Scientist: The target is a TonB family protein from Cytophagales, possibly one domain of it: MNQMIRCRAKAGLRVLLLLAAMPLLQLCRPTDPNPADNAVYTLAEVDQPPMPAGGDSGLNQFLATNLRYPAEAQRARIMGRLVVDFVVTRQGSITDVQVAQRLGGGCDEEAMRVVKLMPNWTPGQKNGQPVNVKTSKPFSFTML

The starting nanobody, numbered sequentially along its chain, is: EVQLVESGGGLVQAGGSLRLSCVASGITVGDSVLAWYRQPPGNERDWVATITKRRTYYADSVKGRFTVSRDNAKNTLYLQMNSLEPEDTATYYCWDAENFIWGQGTLVTVSS

Computed backbone of the complex, before any changes:
Amino acid sequence: MNQMIRCRAKAGLRVLLLLAAMPLLQLCRPTDPNPADNAVYTLAEVDQPPMPAGGDSGLNQFLATNLRYPAEAQRARIMGRLVVDFVVTRQGSITDVQVAQRLGGGCDEEAMRVVKLMPNWTPGQKNGQPVNVKTSKPFSFTML
Amino acid sequence: EVQLVESGGGLVQAGGSLRLSCVASGITVGDSVLAWYRQPPGNERDWVATITKRRTYYADSVKGRFTVSRDNAKNTLYLQMNSLEPEDTATYYCWDAENFIWGQGTLVTVSS
């Protein structure tokens, strides 16, 4: 439930009540966002991990279209892997983008740019509820 | 390069059993977050089970019937499927949740 449940109970108790009856009718309301909505889980803590839009081919096609090899890195022949950390929110959006393992030559900035451009993901789930999940994406720069 | 190759699918009668395998290369199965998904004909992929280093998780529709396990020496993830029902008919995929790599899938058909 996170959420919210609200009820407008037509409780069957037709007893004449004073002020207490009015507060009772208000107790069944969902309220402001649950503080647990801000919790961030790891991949090991969730039942269903977050998944990129478009499945396997969708992420690969997105990277093929949008990821560039920076000219500085090409000239310097910088190749290798880097890792970008980010959070997939309970709504499927991407936040908190940071480079966890750097490569240099402009590659770090390019990887962050591409991560920020990703379309919404399917959020991860815990106990059947969408949750915020911290995850990582490795990138390889290995051209030419 | 990470690769995942599923096998073990086939035609089975309702009430029967199958074991699917997912052989991995480029990762260590014992240290990975891996999952099984399935795609029924004409439908979206549905989550089936997740295994992490320490825990396993199952979709409600398969709890008690399906068991995920692994063999670290063979770098292989398994899905044991018991008490199969026609609704379990799907292409089954393993997925690396850390590298976002899918296998090619293996078809399971459960006939009545």

Colleague: Every structure and effect we discuss comes from computer prediction, not measurement.

Scientist: What does Y57W/W95Y/E98I do to the nanobody?

Colleague: That mutant is expected to be a weaker binder. It swaps aromatic rings at position 57 in CDR2 and 95 in CDR3, and removes a CDR3 charge. Neither it nor the starting design docks reliably, so contacts cannot explain the difference.

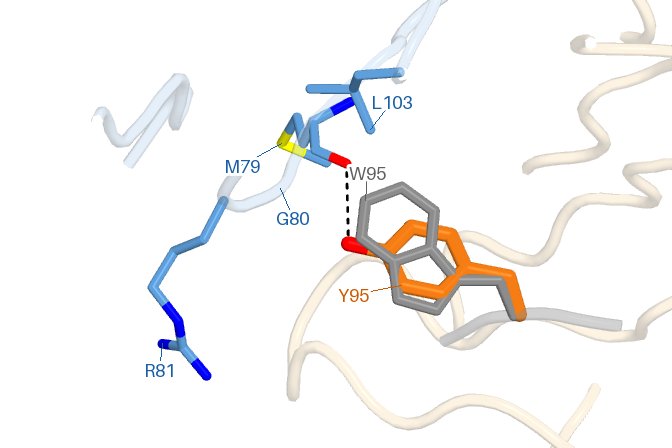
W95Y near target Met79, Arg81 and Leu103, with the old binder laid onto the new pose; old side chains are gray, new ones orange and target residues blue. Throughout, dashed lines are the polar contacts of just the one model drawn; a bond that most other predictions lack is treated as absent in the text.

Scientist: And G30S/T52L/F100Q?

Colleague: The modelled interaction gets weaker. CDR1 loses a flexible glycine, CDR2 gains a leucine and CDR3 trades a ring for an amide, but the nanobody's placement remains too uncertain to say why this hurts.

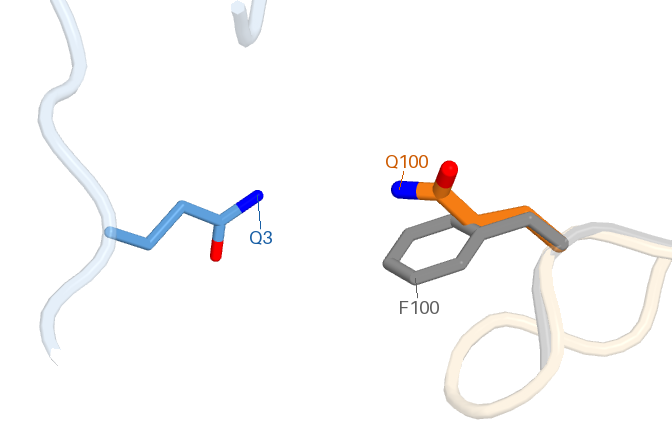
F100Q near target Gln3, with the old binder laid onto the new pose.

Scientist: How about V33T/T50P/Y57I?

Colleague: It is expected to be a weaker binder than the start. CDR1 gains a hydroxyl while CDR2 loses two, and again there are no trustworthy contacts to interpret.

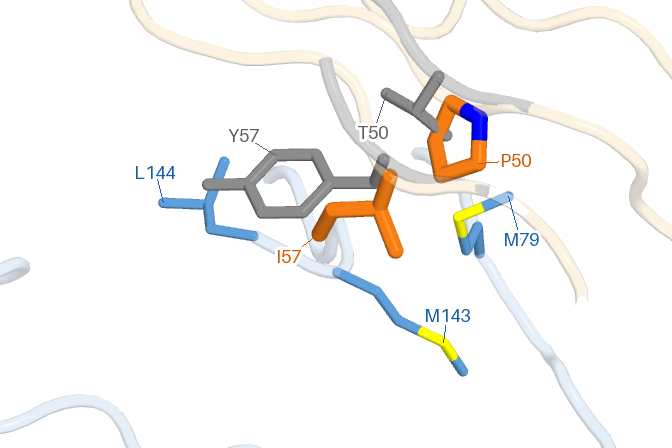
Y57I and T50P near target Met79, Met143 and Leu144, with the old binder laid onto the new pose.

Scientist: What happens with T50M/T52Y/A97K?

Colleague: The modelled interaction weakens. Bulkier side chains in CDR2 and a positive charge in CDR3 leave the docking unresolved. The starting sequence remains the working design.

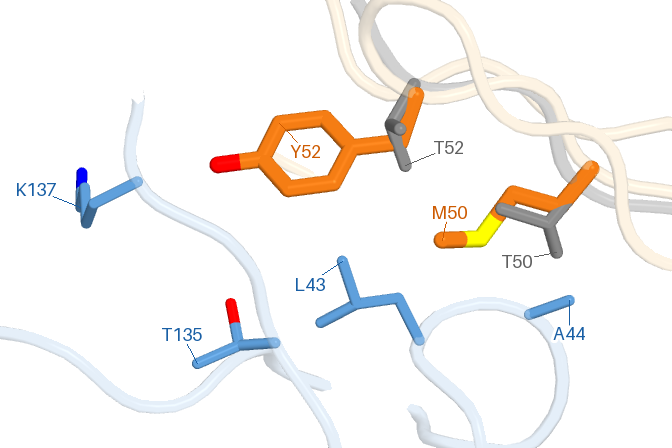
T50M and T52Y near target Leu43, Ala44, Thr135 and Lys137, with the old binder laid onto the new pose.

Scientist: Next is Y57P/E98Q/F100E.

Colleague: This is expected to be a much stronger binder, and it becomes the working design. A definite pose appears. Binder Pro57 rests against target Asp47, and binder Gln98 against target Leu43. Binder Glu100 lies along the target's Pro52, Leu59 and Trp121 and forms a salt bridge with its Lys137. Glutamate plausibly suits that spot by offering both a short hydrocarbon stem and a negative tip, though the three mutations share the credit.

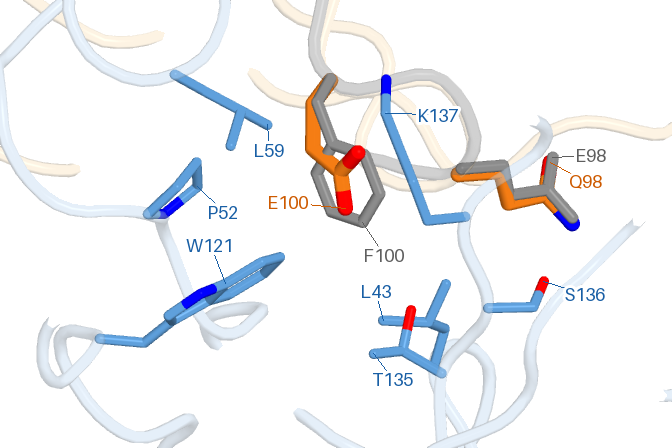
F100E and E98Q with target Leu43, Pro52, Leu59, Trp121 and Lys137.

Scientist: From there, what about R55S/P57Y/E100Q?

Colleague: The modelled interaction gets far weaker, and the pose is lost. In the working design, CDR2's Arg55 hydrogen-bonds to the backbone of target Ala44 and Val46 and pairs with target Asp47, despite the like charge of target Lys126 nearby. Serine lacks that reach and charge. Gln100 also cannot form the salt bridge to target Lys137, and the compact Pro57 is gone, so several causes are possible.

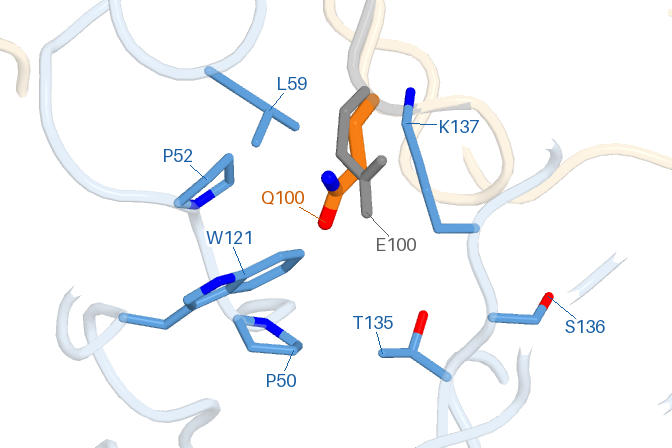
E100Q laid onto the earlier pose, near target Pro52, Leu59, Trp121 and Lys137.

Scientist: What comes of W95A/N99L/E100P?

Colleague: We get what is expected to be a much stronger binder, and all three mutations carry forward. Binder Pro100 packs against target Met51 as well as Pro52, Leu59 and Trp121. Binder Leu99 makes a backbone hydrogen bond to target Lys137, which Asn99 only grazed. Binder Ala95, however, loses most of the tryptophan's contact with target Pro49 and Met51.

Scientist: Does anything else change?

Colleague: Two salt bridges go: position 100 to target Lys137, and binder Arg45 to target Asp56. Binder Val33 and Thr52 also loosen from target Leu43 and Ala44. I infer that a better-seated CDR3 outweighs these losses.

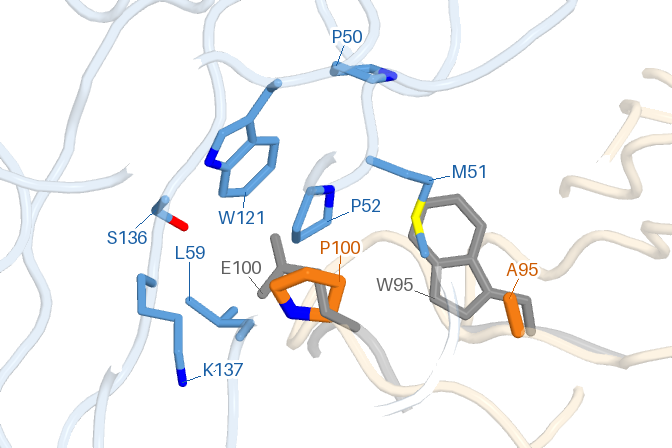
E100P and W95A with target Met51, Pro52, Leu59, Trp121 and Lys137.

Scientist: And if the mutations are R55I/L99N/P100E?

Colleague: The modelled interaction becomes much weaker, with no dependable pose. Positions 99 and 100 return to residues that allowed docking earlier, which casts suspicion on Ile55. Its side chain cannot replace arginine's salt bridge to target Asp47 or its hydrogen bonds to the target backbone from Ala44 to Val46.

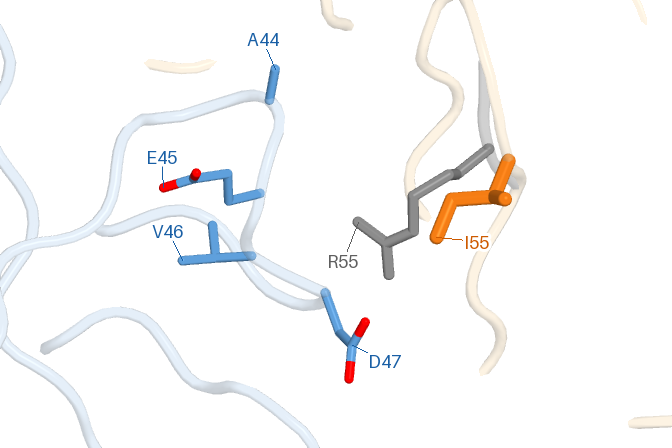
R55I laid onto the earlier pose, beside target Ala44, Glu45, Val46 and Asp47.

Scientist: How does A97L/Q98R/I101F fare?

Colleague: It is expected to be a far weaker binder. Binder Ala97 sat against target Pro49 and Gln98 against target Leu43, while Ile101 brushed target Met51. All three grow, and the docking becomes uncertain, perhaps because CDR3 has little spare room here.

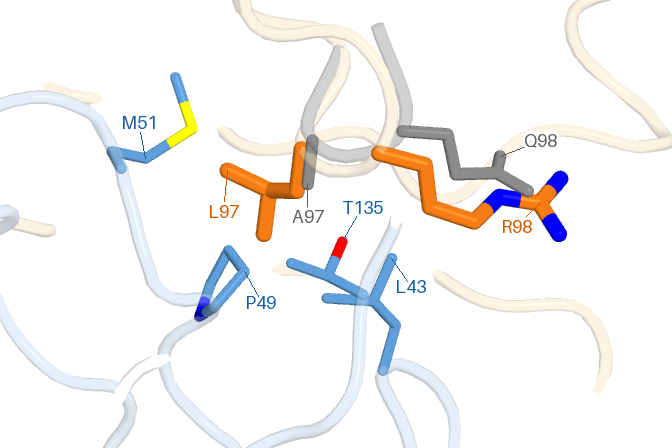
A97L and Q98R laid onto the earlier pose, near target Leu43, Pro49, Met51 and Thr135.

Scientist: What about Q98R/P100G/I101V?

Colleague: The modelled interaction is much weaker. Binder Arg98 still meets target Leu43, but Gly100 only skims target Met51 and Pro52, and Val101 makes no lasting contact. Added packing from binder Thr52 and Leu99 does not compensate. Glycine probably costs both the contact with target Leu59 and Trp121 and the rigidity of proline.

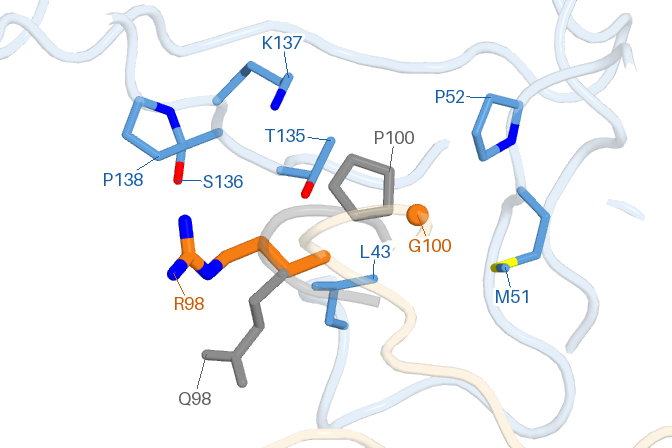
P100G and Q98R with target Leu43, Met51, Pro52 and Lys137.

Scientist: Then T50F/R55H/D96R?

Colleague: Expect a far weaker binder, with no settled pose. Binder Thr50 hydrogen-bonded to the backbone of target Asp47, and phenylalanine has no hydroxyl to offer. Histidine is shorter than Arg55 and mostly neutral, so it probably cannot hold the same target loop. Position 96, which barely reached target Met51, also reverses its charge.

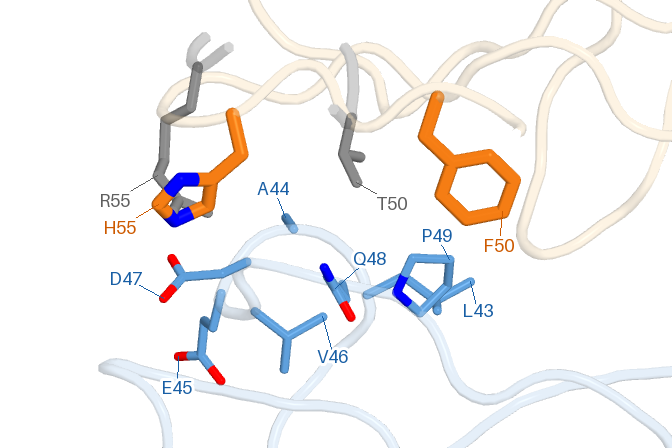
R55H and T50F with the target stretch from Leu43 to Pro49.

Scientist: What is the prediction for Q98N/L99I/P100T?

Colleague: The modelled interaction weakens greatly. CDR3 rearranges: Asn98 leaves target Leu43 to hydrogen-bond with target Thr135, Ile99 moves onto target Met51 and Pro52, and Thr100 lies against target Lys137. These new contacts, and extra packing on target Ala44, apparently cannot replace the hold on target Leu59 and Trp121 or the backbone bond to Lys137.

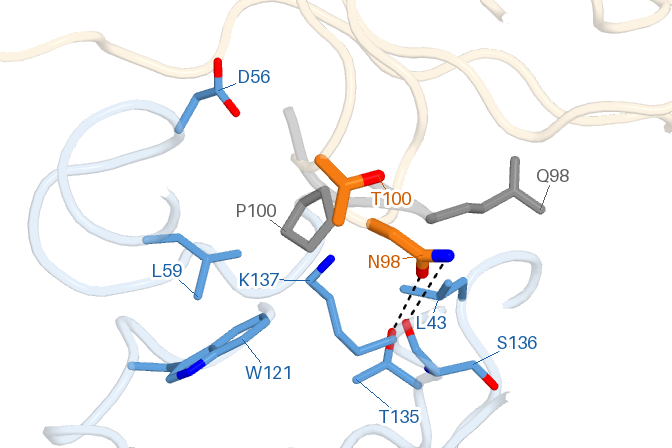
P100T and Q98N with target Leu43, Leu59, Trp121, Thr135 and Lys137.

Scientist: And T52L/R55I/P57Y, all in CDR2?

Colleague: That is expected to be a much weaker binder. CDR3 is unchanged, yet the pose dissolves, suggesting that it needs CDR2's support. The mutant gives up Arg55's polar bonds and Pro57's fit against target Asp47, and enlarges Thr52, which lightly touched target Ala44.

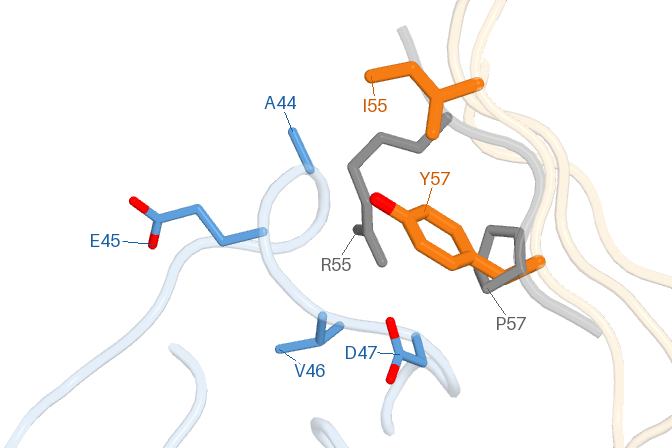
P57Y and R55I laid onto the earlier pose, beside target Ala44, Glu45, Val46 and Asp47.

Scientist: What does A95W/Q98E/P100Y do?

Colleague: The modelled interaction gets stronger, making this the working design. Binder Tyr100 packs against target Pro52, Leu59, Trp121 and Lys137, and hydrogen-bonds to target Thr135 and the backbone of Ser136. A ring with a hydroxyl seems well matched to a nonpolar patch bordered by a strand's polar groups.

The restored binder Trp95 covers target Pro49 and Met51, while Glu98 only brushes target Leu43, Ser136 and Pro138. Binder Arg45 regains its salt bridge to target Asp56, and binder Thr52 settles on target Ala44, although Arg55 is again near target Lys126. No single mutation can claim the gain.

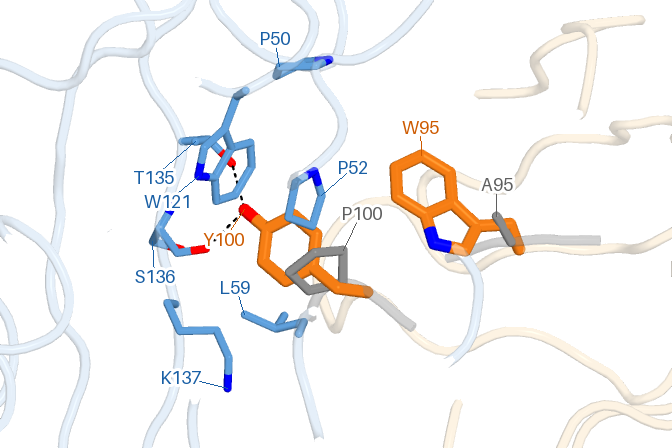
P100Y and A95W with target Pro52, Leu59, Trp121, Thr135, Ser136 and Lys137.

Scientist: Where does T52H/R55S/Y100S leave us?

Colleague: With what is expected to be a far weaker binder. Neither serine keeps a steady contact, and the nanobody docks differently, with His52 hydrogen-bonded to the backbone of target Met79. Shortening both Arg55 and Tyr100 probably removes the main anchors of the earlier pose.

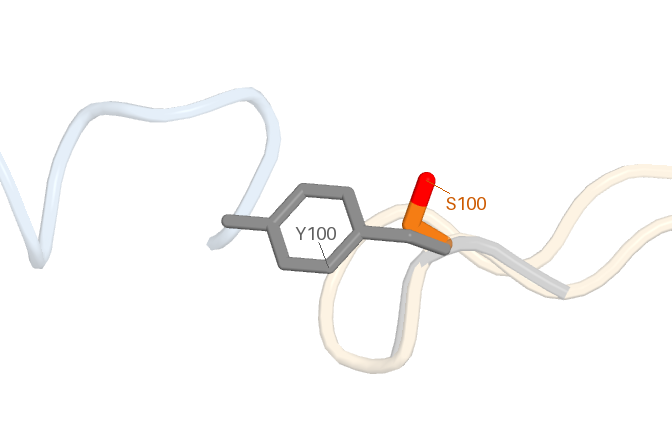
Y100S, with the old binder laid onto the new pose and no target residue close enough to draw.

Scientist: How about T52S/L99R/Y100R?

Colleague: The modelled interaction gets much weaker, and the pose shifts. Binder Ser52 leaves target Ala44 for Asp47 and Pro49, and Arg99 loses the leucine's packing on target Pro138. Binder Arg100 lands on target Val83 and Ala100, pairing with Asp85 but approaching the positive Lys134. Two arginines may be a poor match for the original nonpolar site beside target Lys137.

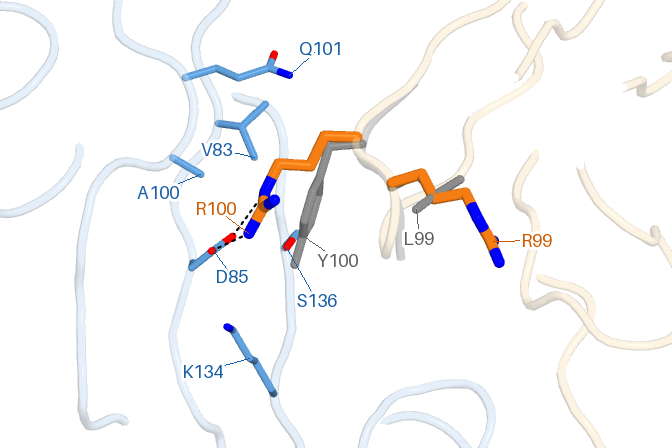
Y100R and L99R near target Val83, Asp85, Ala100 and Lys134, with the old binder laid onto the new pose.

Scientist: And V33L/P57R/E98D?

Colleague: It is expected to be a much weaker binder, without a reliable pose. Binder Val33 packed on target Leu43 and Pro57 on target Asp47, while Glu98 made only light contacts. Arginine might seem a natural partner for Asp47, but binder Arg55 already fills that role. Crowding or the loss of proline's rigidity could be responsible.

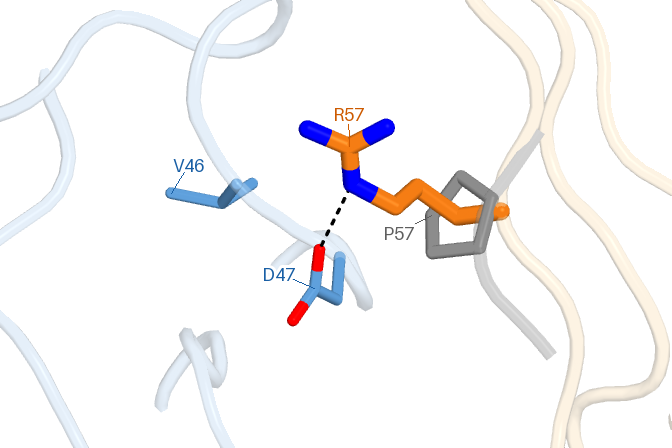
P57R beside target Val46 and Asp47.

Scientist: What happens with R55S/P57Y/Y100N?

Colleague: The modelled interaction is far weaker, and no clear docking survives. CDR2 loses both the arginine and the proline that met target Asp47. Binder Asn100 can form hydrogen bonds but is probably too small to span target Pro52, Leu59 and Trp121 as tyrosine did.

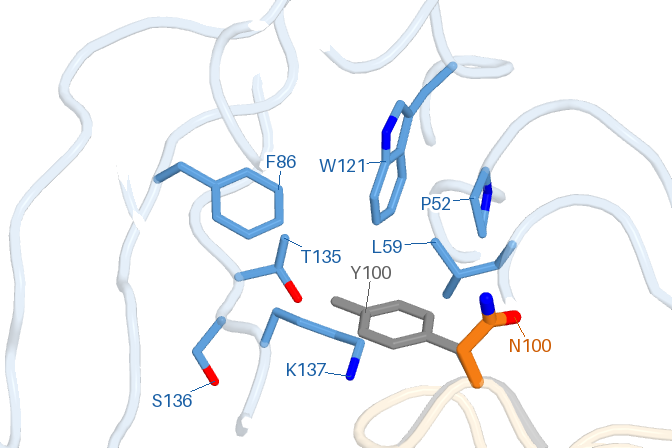
Y100N laid onto the earlier pose, near target Pro52, Leu59, Trp121, Thr135 and Lys137.

Scientist: Which design comes out best overall?

Colleague: The working design obtained with A95W/Q98E/P100Y. It has a confidently predicted interface and is expected to be a much stronger binder than the start, from which it differs only by Y57P/N99L/F100Y: EVQLVESGGGLVQAGGSLRLSCVASGITVGDSVLAWYRQPPGNERDWVATITKRRTPYADSVKGRFTVSRDNAKNTLYLQMNSLEPEDTATYYCWDAELYIWGQGTLVTVSS

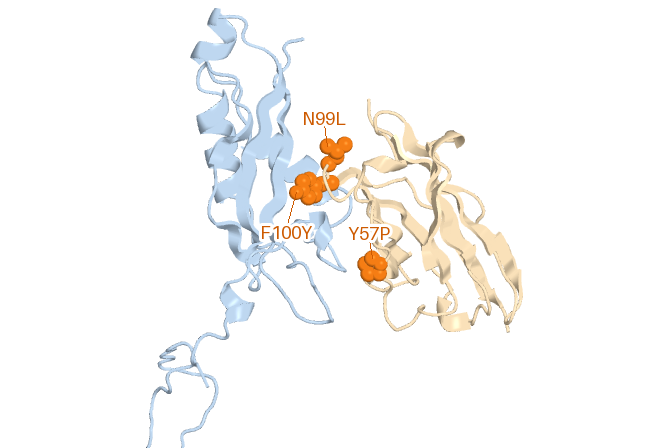
The final complex, with the target pale blue, the binder pale orange and the side chains that differ from the start as orange spheres.

Scientist: So what does this target want from a binder?

Colleague: The predictions favor two anchors. In CDR2, a long, positive Arg55 binds target Asp47 and the backbone from Ala44 to Val46, supported by small Thr50 and Thr52 and a compact Pro57. In CDR3, position 100 should cover target Pro52, Leu59 and Trp121. Glutamate and proline manage that, while the tyrosine in the best design also hydrogen-bonds to the neighboring strand.

Nonpolar packing surrounds these anchors: binder Trp95 and Ala97 on target Pro49, Leu99 on target Pro138, and Val33 on target Leu43. The framework helps too, with Tyr37 and Trp102 on target Met51, Trp47 on target Asp47 and Gln48, and Arg45 paired with target Asp56.

The predictions argue against replacing Arg55, adding bulk at 50, 52, 57 or 97, or putting glycine, a small polar residue or arginine at 100. Since every mutant changes three residues together, these preferences are inferred from combinations.